Student: The site on this DUF3783 domain-containing protein from Clostridium mixes hydrophobic helix and strand residues with polar and charged ones. How does a nanobody cover the greasy parts while accommodating the rest?

The target sequence is: MTLNNDKLILIYGFNQEEIVNIGELVLSNKLVKFKVIDRHMGKMKIESIIQGLILPVAHGIVSNEKVVLFNNLDDEELEKTIKVFRNSVDRKTIFAVVTPTSIKWTFDDLLEHLVEERKWAERRKK

The starting nanobody is: QVQLVESGGGLVQAGGSLRLSCAASGSLSDLVIMGWYRQAPGKQRELVAAIVNEDYIIYADSVKGRFTLSRDNAKNTVYLQMNSLKPEDTAVYYCNVMIEGQYWGQGTQVTVSS

The predicted pose of the binder on its target:
Amino acid sequence: MTLNNDKLILIYGFNQEEIVNIGELVLSNKLVKFKVIDRHMGKMKIESIIQGLILPVAHGIVSNEKVVLFNNLDDEELEKTIKVFRNSVDRKTIFAVVTPTSIKWTFDDLLEHLVEERKWAERRKK
Amino acid sequence: QVQLVESGGGLVQAGGSLRLSCAASGSLSDLVIMGWYRQAPGKQRELVAAIVNEDYIIYADSVKGRFTLSRDNAKNTVYLQMNSLKPEDTAVYYCNVMIEGQYWGQGTQVTVSS
């Protein structure tokens, strides 16, 4: 895996109208480009998705979660993008940064981890 | 600057087929969305089908299974194959390209008689 420096936004779980709206947000706010994670891509590693690899794998994701992943955005880009998305997408949307560890996980594994982290954070909220 | 040339509309009987073409001139690098919208009299413009970032195709529920979007990258052209046409598909169909801004074609009339 050699080309994971690309600045990229990955989105999952949005319907057709929401995806078009996200495209408009990205363009009008000059945000980093995005890519859609399809429900059939759950067994793909995040790094493979970022590289644009296509695997003919018939493994569906059964999840109602909406997810936005940020790869290699700097702090200013990240803050701007989260602000724009938070004003426009479902409030239950999970936002997360791709890390050197998680980039090697499959999307299914990453999603499971993010859901568990949210449950943990909610228990500790003051 | 991007210019769009639409073709392929016309009159067809219900159950028939039409193929719309939209040829884009200019650079399509950093393409976000390219596809088709339609507007019937008295209705809002609605998405029909689009290619998102060159590798993901979306369809409105009302056309899924009947319409097929495809692209010829060598010609910078998208095609909308419309099968099993119904009178409710009657509309002006607009090509749309979202790159550094939105670009729209002039529209092509599709009329489906009962």

Tutor: At the start, its CDR1 and CDR3 loops meet the target helix around G23, while CDR2 reaches from Q16 on that helix to the strand at F34 to V36. Structures and outcomes here all come from computational prediction, not measurement. Numbering is sequential along each chain and follows no antibody scheme. Each design is compared with the reference, meaning the best design so far.

Student: If Y56R goes into the binder, is the complex more or less stable?

Tutor: Far less stable, by prediction. Y56 in CDR2 lies against target V36 and D38, and with arginine no reliable binding arrangement emerges. Arginine could in principle pair with D38, but that apparently cannot replace the ring's packing.

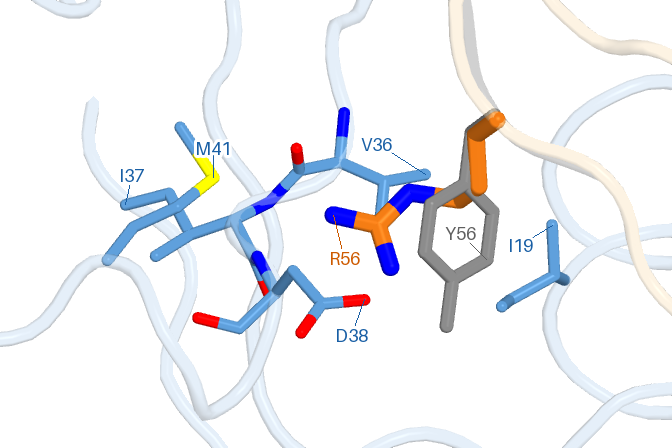
Y56R is overlaid on the earlier pose near target V36 and D38, with the old side chain gray, the new one orange and target residues blue. Only one of the repeated predictions is pictured each time, with dashes for its possible hydrogen bonds; the text goes by what most predictions agree on, which may be fewer bonds.

Student: Which direction does binding move with V52W?

Tutor: Predicted binding moves sharply downward. V52 in CDR2 nestles against target I19 and F34, and the tryptophan variant has no dependable placement. The space probably cannot hold so large a ring system.

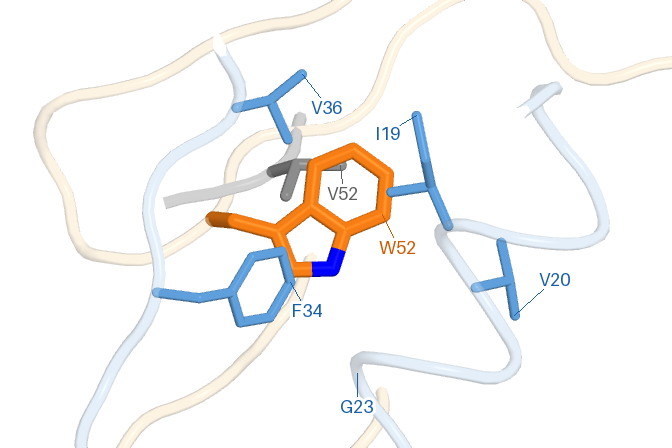
V52W is shown with target I19, V20, F34 and V36.

Student: Does V32I outperform the reference at binding?

Tutor: Yes, it is predicted to, and it becomes the reference. V32 in CDR1 touches target G23 and F34, whereas isoleucine touches G23 and L27. Binder I58 also gains contact with target I19. Glycine leaves room on a helix surface, and the extra carbon plausibly helps reach across it to L27.

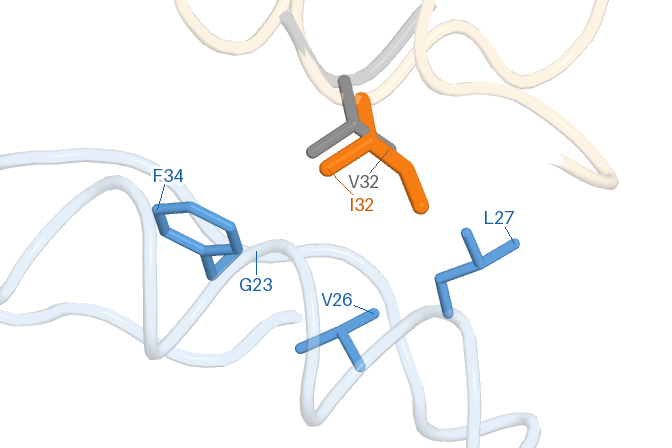
V32I is shown with target G23, V26, L27 and F34.

Student: Does D55K retain, exceed or fall short of the reference's binding?

Tutor: It falls far short in the prediction. D55 in CDR2 forms a salt bridge with target K35, and the lysine variant cannot be placed with confidence. The likely cause is that an attraction becomes a repulsion between positive charges.

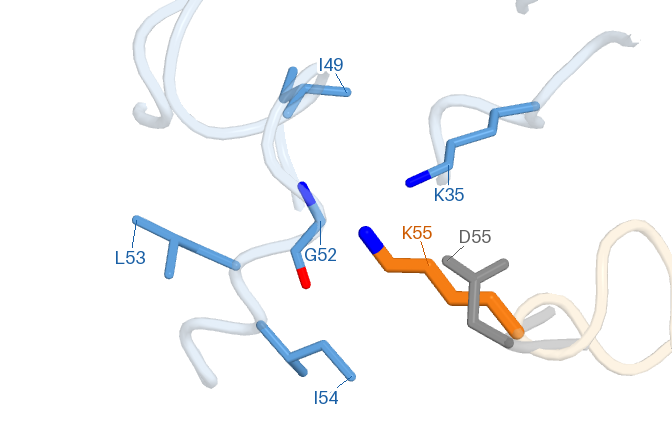
D55K is overlaid on the earlier pose near target K35, L53 and I54.

Student: With I32L, Y59D and M98K together, should the binder keep, gain or lose binding?

Tutor: It is expected to lose binding. L32 lacks isoleucine's steady contacts, and K98 in CDR3 keeps methionine's contacts with target E24 and L27 but loses G23. D59 in CDR2 preserves the backbone hydrogen bond to target Q16. Binder I33 also leaves target V20, and binder Y56 loses the hydrogen bond it makes to target D38 in the reference. Looser helix packing may be responsible, but no single substitution can be blamed.

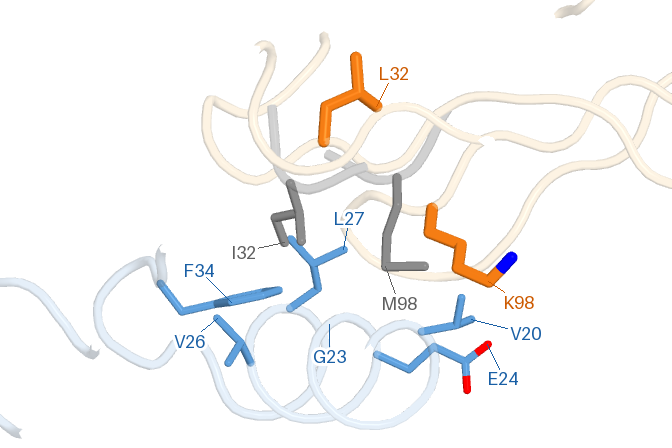
I32L and M98K are shown with target G23, E24, L27 and F34.

Student: Estimate whether V52F improves, impairs or maintains binding.

Tutor: It severely impairs predicted binding. Valine's fit against target I19 and F34 gives way to an uncertain complex. Phenylalanine is hydrophobic too, so, as with tryptophan, bulk or shape seems to be the trouble.

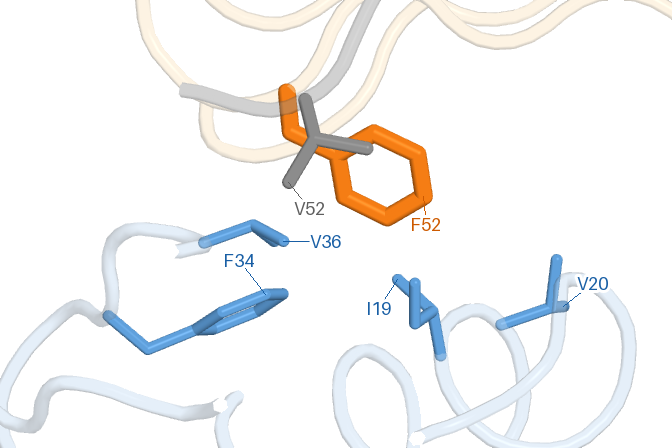
V52F is shown with target I19, V20, F34 and V36.

Student: Would M98G make the complex more or less stable?

Tutor: Much less stable, as modelled. Methionine stretches over target G23, E24 and L27, and without it the binder finds no convincing position. Glycine removes that cover and may also loosen CDR3.

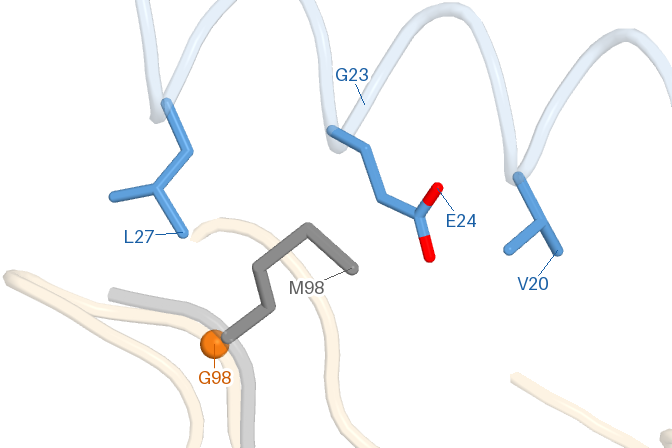
M98G is overlaid on the earlier pose near target G23, E24 and L27.

Student: Which way does binding go with I58V?

Tutor: Steeply downward, in the prediction. I58 in CDR2 reaches target Q16 and I19, while valine reaches only Q16. Binder L47 gains contact with Q16, but binder Y56 loses its hydrogen bond to target D38. Removing just one carbon seems to disturb packing beyond its own position.

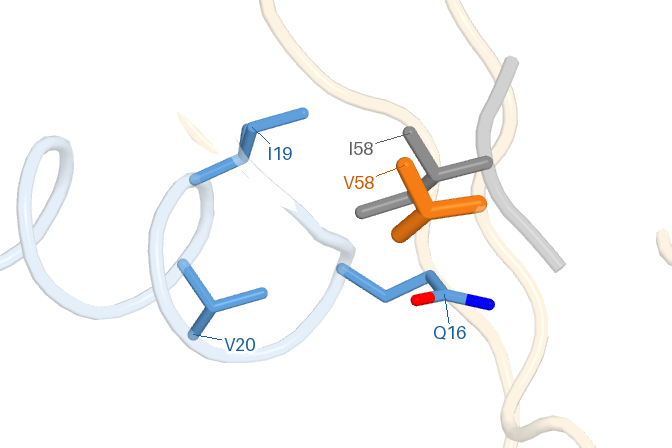
I58V is shown with target Q16, I19 and V20.

Student: Does a design with I33W, I58D and M98A outperform the reference?

Tutor: No, it is predicted to underperform badly, and its placement is unresolved. In the reference, I33 in CDR1 meets target V20, I58 meets Q16 and I19, and M98 covers the helix around E24. Added bulk, a charge beside hydrophobic surface and a shortened side chain could each hurt, but their effects cannot be separated.

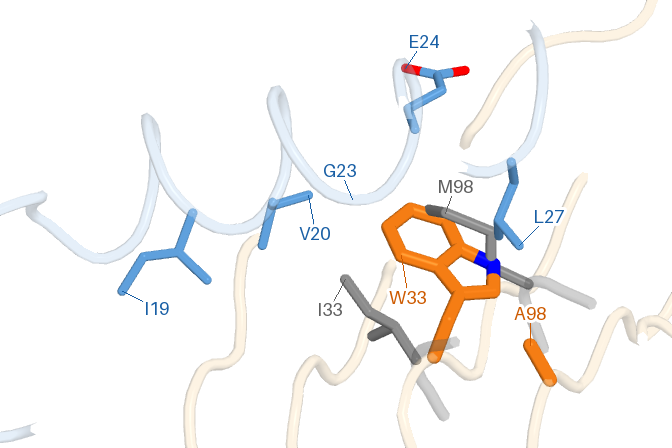
I33W and M98A are shown with target V20, G23, E24 and L27.

Student: Determine whether Y56L retains, exceeds or falls short of the reference's binding.

Tutor: Its computed binding falls far short. Tyrosine rests on target V36 and D38 and hydrogen-bonds to D38, whereas leucine yields no trustworthy complex. Together with arginine's result, this suggests that the position needs a flat ring with a polar tip.

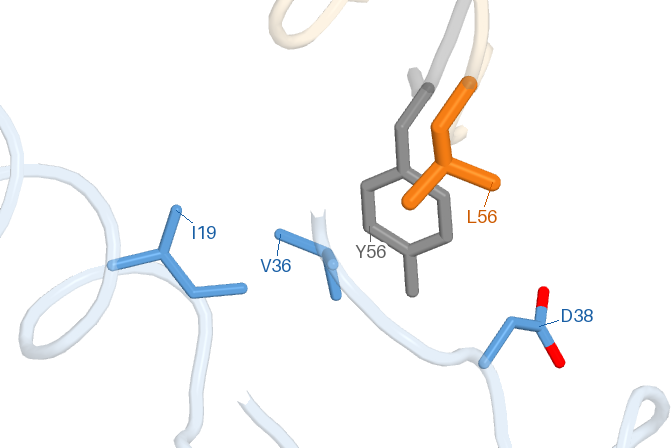
Y56L is shown with target I19, V36 and D38.

Student: Is a design with V52L, N53V and G101A expected to keep, gain or lose binding?

Tutor: It is expected to lose a great deal. L52 keeps target F34 but loses I19. N53 in CDR2 hydrogen-bonds to the F34 backbone, while valine only grazes target K35. Position 101 in CDR3 skims target L27 either way. Binder E54 takes over the K35 salt bridge from D55, and binder I33 leaves target V20. A disturbed CDR2 fit is plausible, though no substitution is isolated.

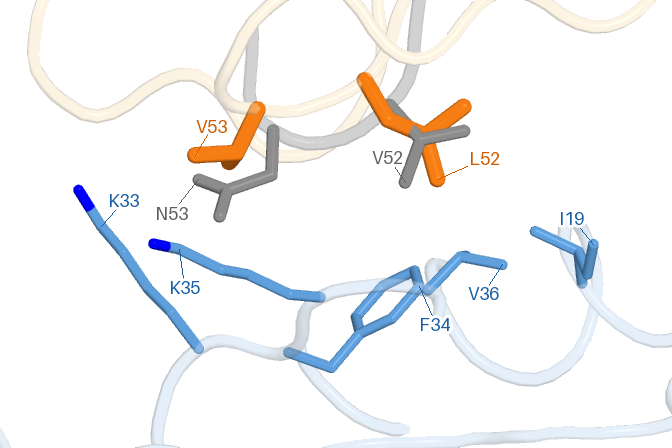
V52L and N53V are shown with target I19, F34 and K35.

Student: Do V52W, D55Y and M98W together improve, impair or maintain binding?

Tutor: They greatly impair modelled binding, leaving no credible arrangement. V52W is already unfavorable alone and may be explanation enough. D55Y also removes the charge that pairs with target K35, and tryptophan's own effect at 98, where methionine covers the helix, remains unknown.

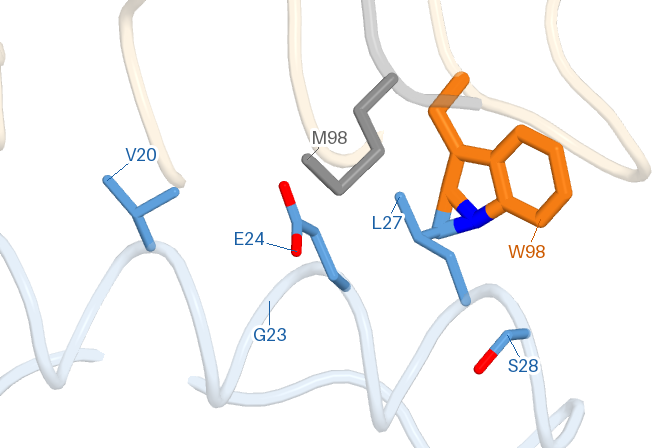
M98W is shown with target G23, E24, L27 and S28.

Student: If G101L goes in, is the complex more or less stable?

Tutor: About equally stable, by prediction, so the reference keeps glycine. Both residues only brush target L27. This position appears to sit at the rim, where a hydrophobic side chain finds little to bury.

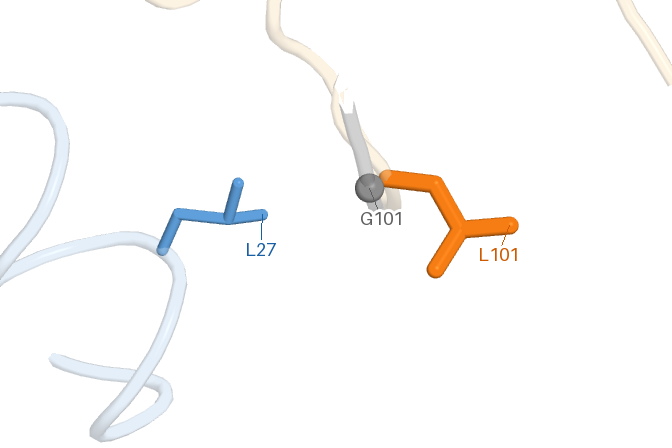
G101L is shown with target L27.

Student: Where does binding move with N53F, I58H and M98R?

Tutor: Far downward, as computed. F53 trades the hydrogen bond to the target backbone for contact with G23, V26, L27, K33 and F34. H58 hydrogen-bonds to target Q16 and meets V20 in place of I19, and R98 swaps methionine's packing for a salt bridge with target E24. But the binder shifts: its I32 loses target G23 and L27, its I33 moves onto them from V20, and its L31 meets target K33. Attractive new contacts apparently do not repay the loss of the original fit.

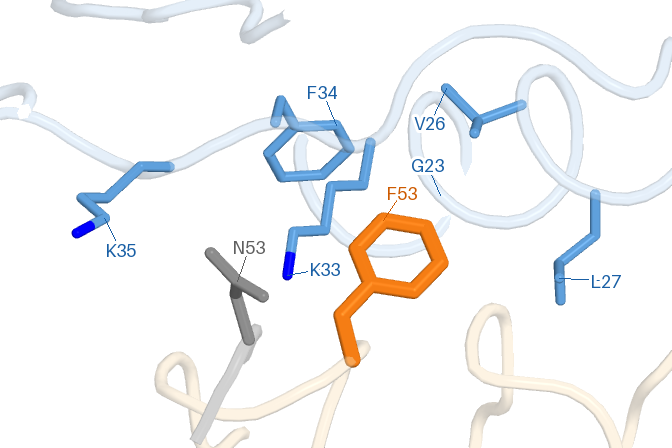
N53F is shown with target G23, V26, L27, K33 and F34.

Student: Does I32T outperform the reference?

Tutor: No, predicted binding is far weaker. Isoleucine covers target G23 and L27, while threonine leaves the binder's position in doubt. Threonine is branched like valine and isoleucine, so its hydroxyl probably suits this nonpolar patch poorly.

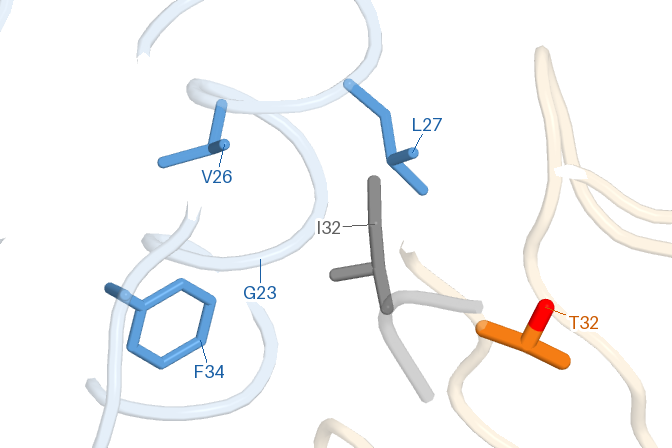
I32T is shown with target G23, V26, L27 and F34.

Student: Does I99L retain, exceed or fall short of the reference's binding?

Tutor: It exceeds it in the prediction, and joins V32I in the new reference. Either side chain at this CDR3 position makes only glancing contact with target L27, so the contacts do not explain the gain.

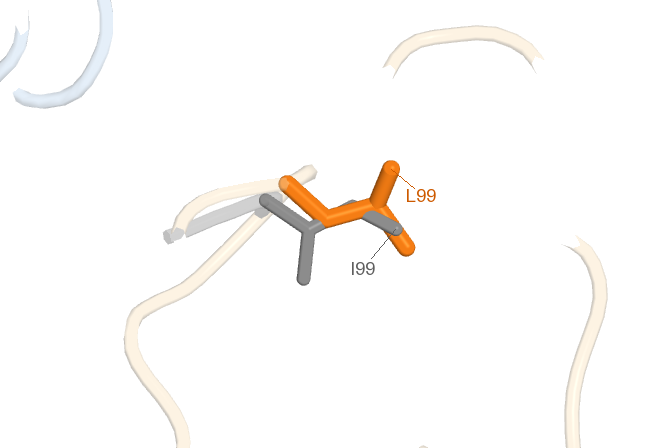
I99L is shown with no target residue close enough to be drawn.

Student: Should L31A, Y59Q and E100D together keep, gain or lose binding?

Tutor: The design is expected to gain binding, and all three are carried forward. Position 31 in CDR1 has no lasting target contact before or after. Q59 keeps the backbone hydrogen bond to target Q16, and D100 in CDR3 grazes target L27 just as glutamate does. These contacts reveal neither the cause nor which substitution matters.

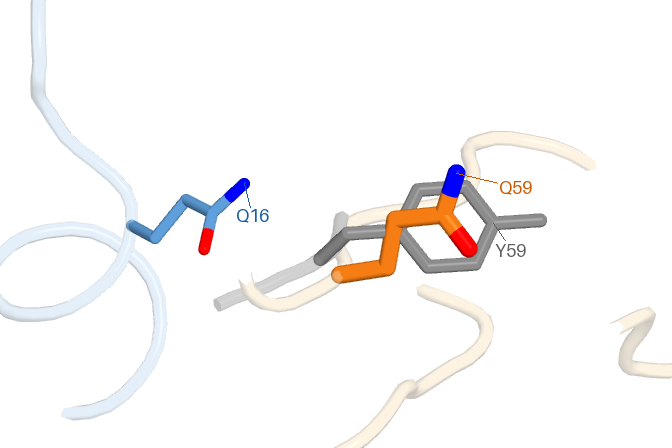
Y59Q is shown with target Q16.

Student: Estimate whether I58M improves, impairs or maintains binding.

Tutor: It roughly maintains predicted binding, so isoleucine stays. In this reference, I58 touches only target Q16. Methionine adds target I19, while binder I33 gains I19 and binder L47 gains Q16. A long nonpolar chain seems acceptable here, although the added contacts bring no clear benefit.

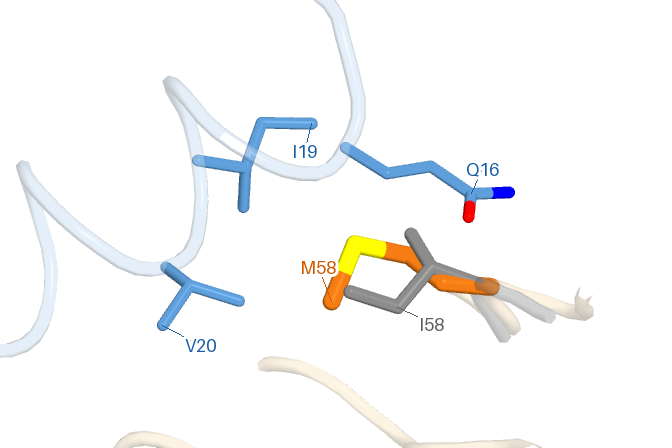
I58M is shown with target Q16, I19 and V20.

Student: Which design is best overall?

Tutor: The one carrying L31A, V32I, Y59Q, I99L and E100D. It is predicted to bind far better than the start, and its interface is modelled with confidence.

Its sequence is: QVQLVESGGGLVQAGGSLRLSCAASGSLSDAIIMGWYRQAPGKQRELVAAIVNEDYIIQADSVKGRFTLSRDNAKNTVYLQMNSLKPEDTAVYYCNVMLDGQYWGQGTQVTVSS

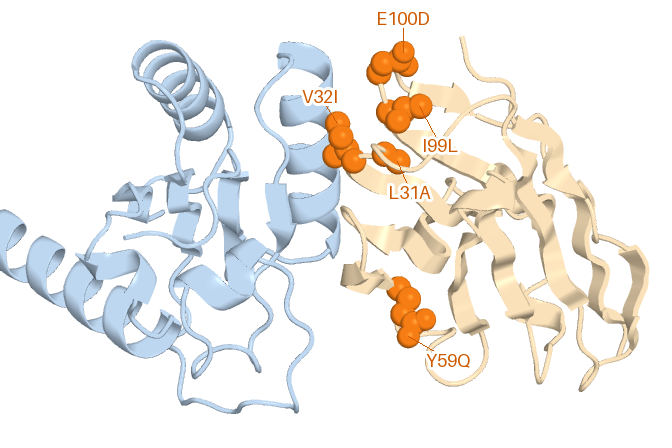
The final complex has the target in pale blue and the binder in pale orange, with side chains that differ from the start as orange spheres.

Student: What does this target want from a binder?

Tutor: The predictions favor closely sized nonpolar side chains: I32 against target V26, L27 and F34, a small V52 against I19, F34 and V36, and M98 across G23, E24 and L27. Beside target Q16, they favor isoleucine or methionine at 58 and a backbone hydrogen bond from 59, which survives several side chains. They also favor Y56, lying on target V36 and hydrogen-bonding to D38. Aspartate at 55 looks worth keeping, although its salt bridge with target K35 is not among the final design's main contacts.

They disfavor aromatic bulk at 52, threonine at 32, lysine at 55, arginine or leucine at 56, and shortening 58 or 98. The favored approach is to preserve that central fit, adjust it in small steps, and explore the rim, where predicted gains can come without obvious new contacts.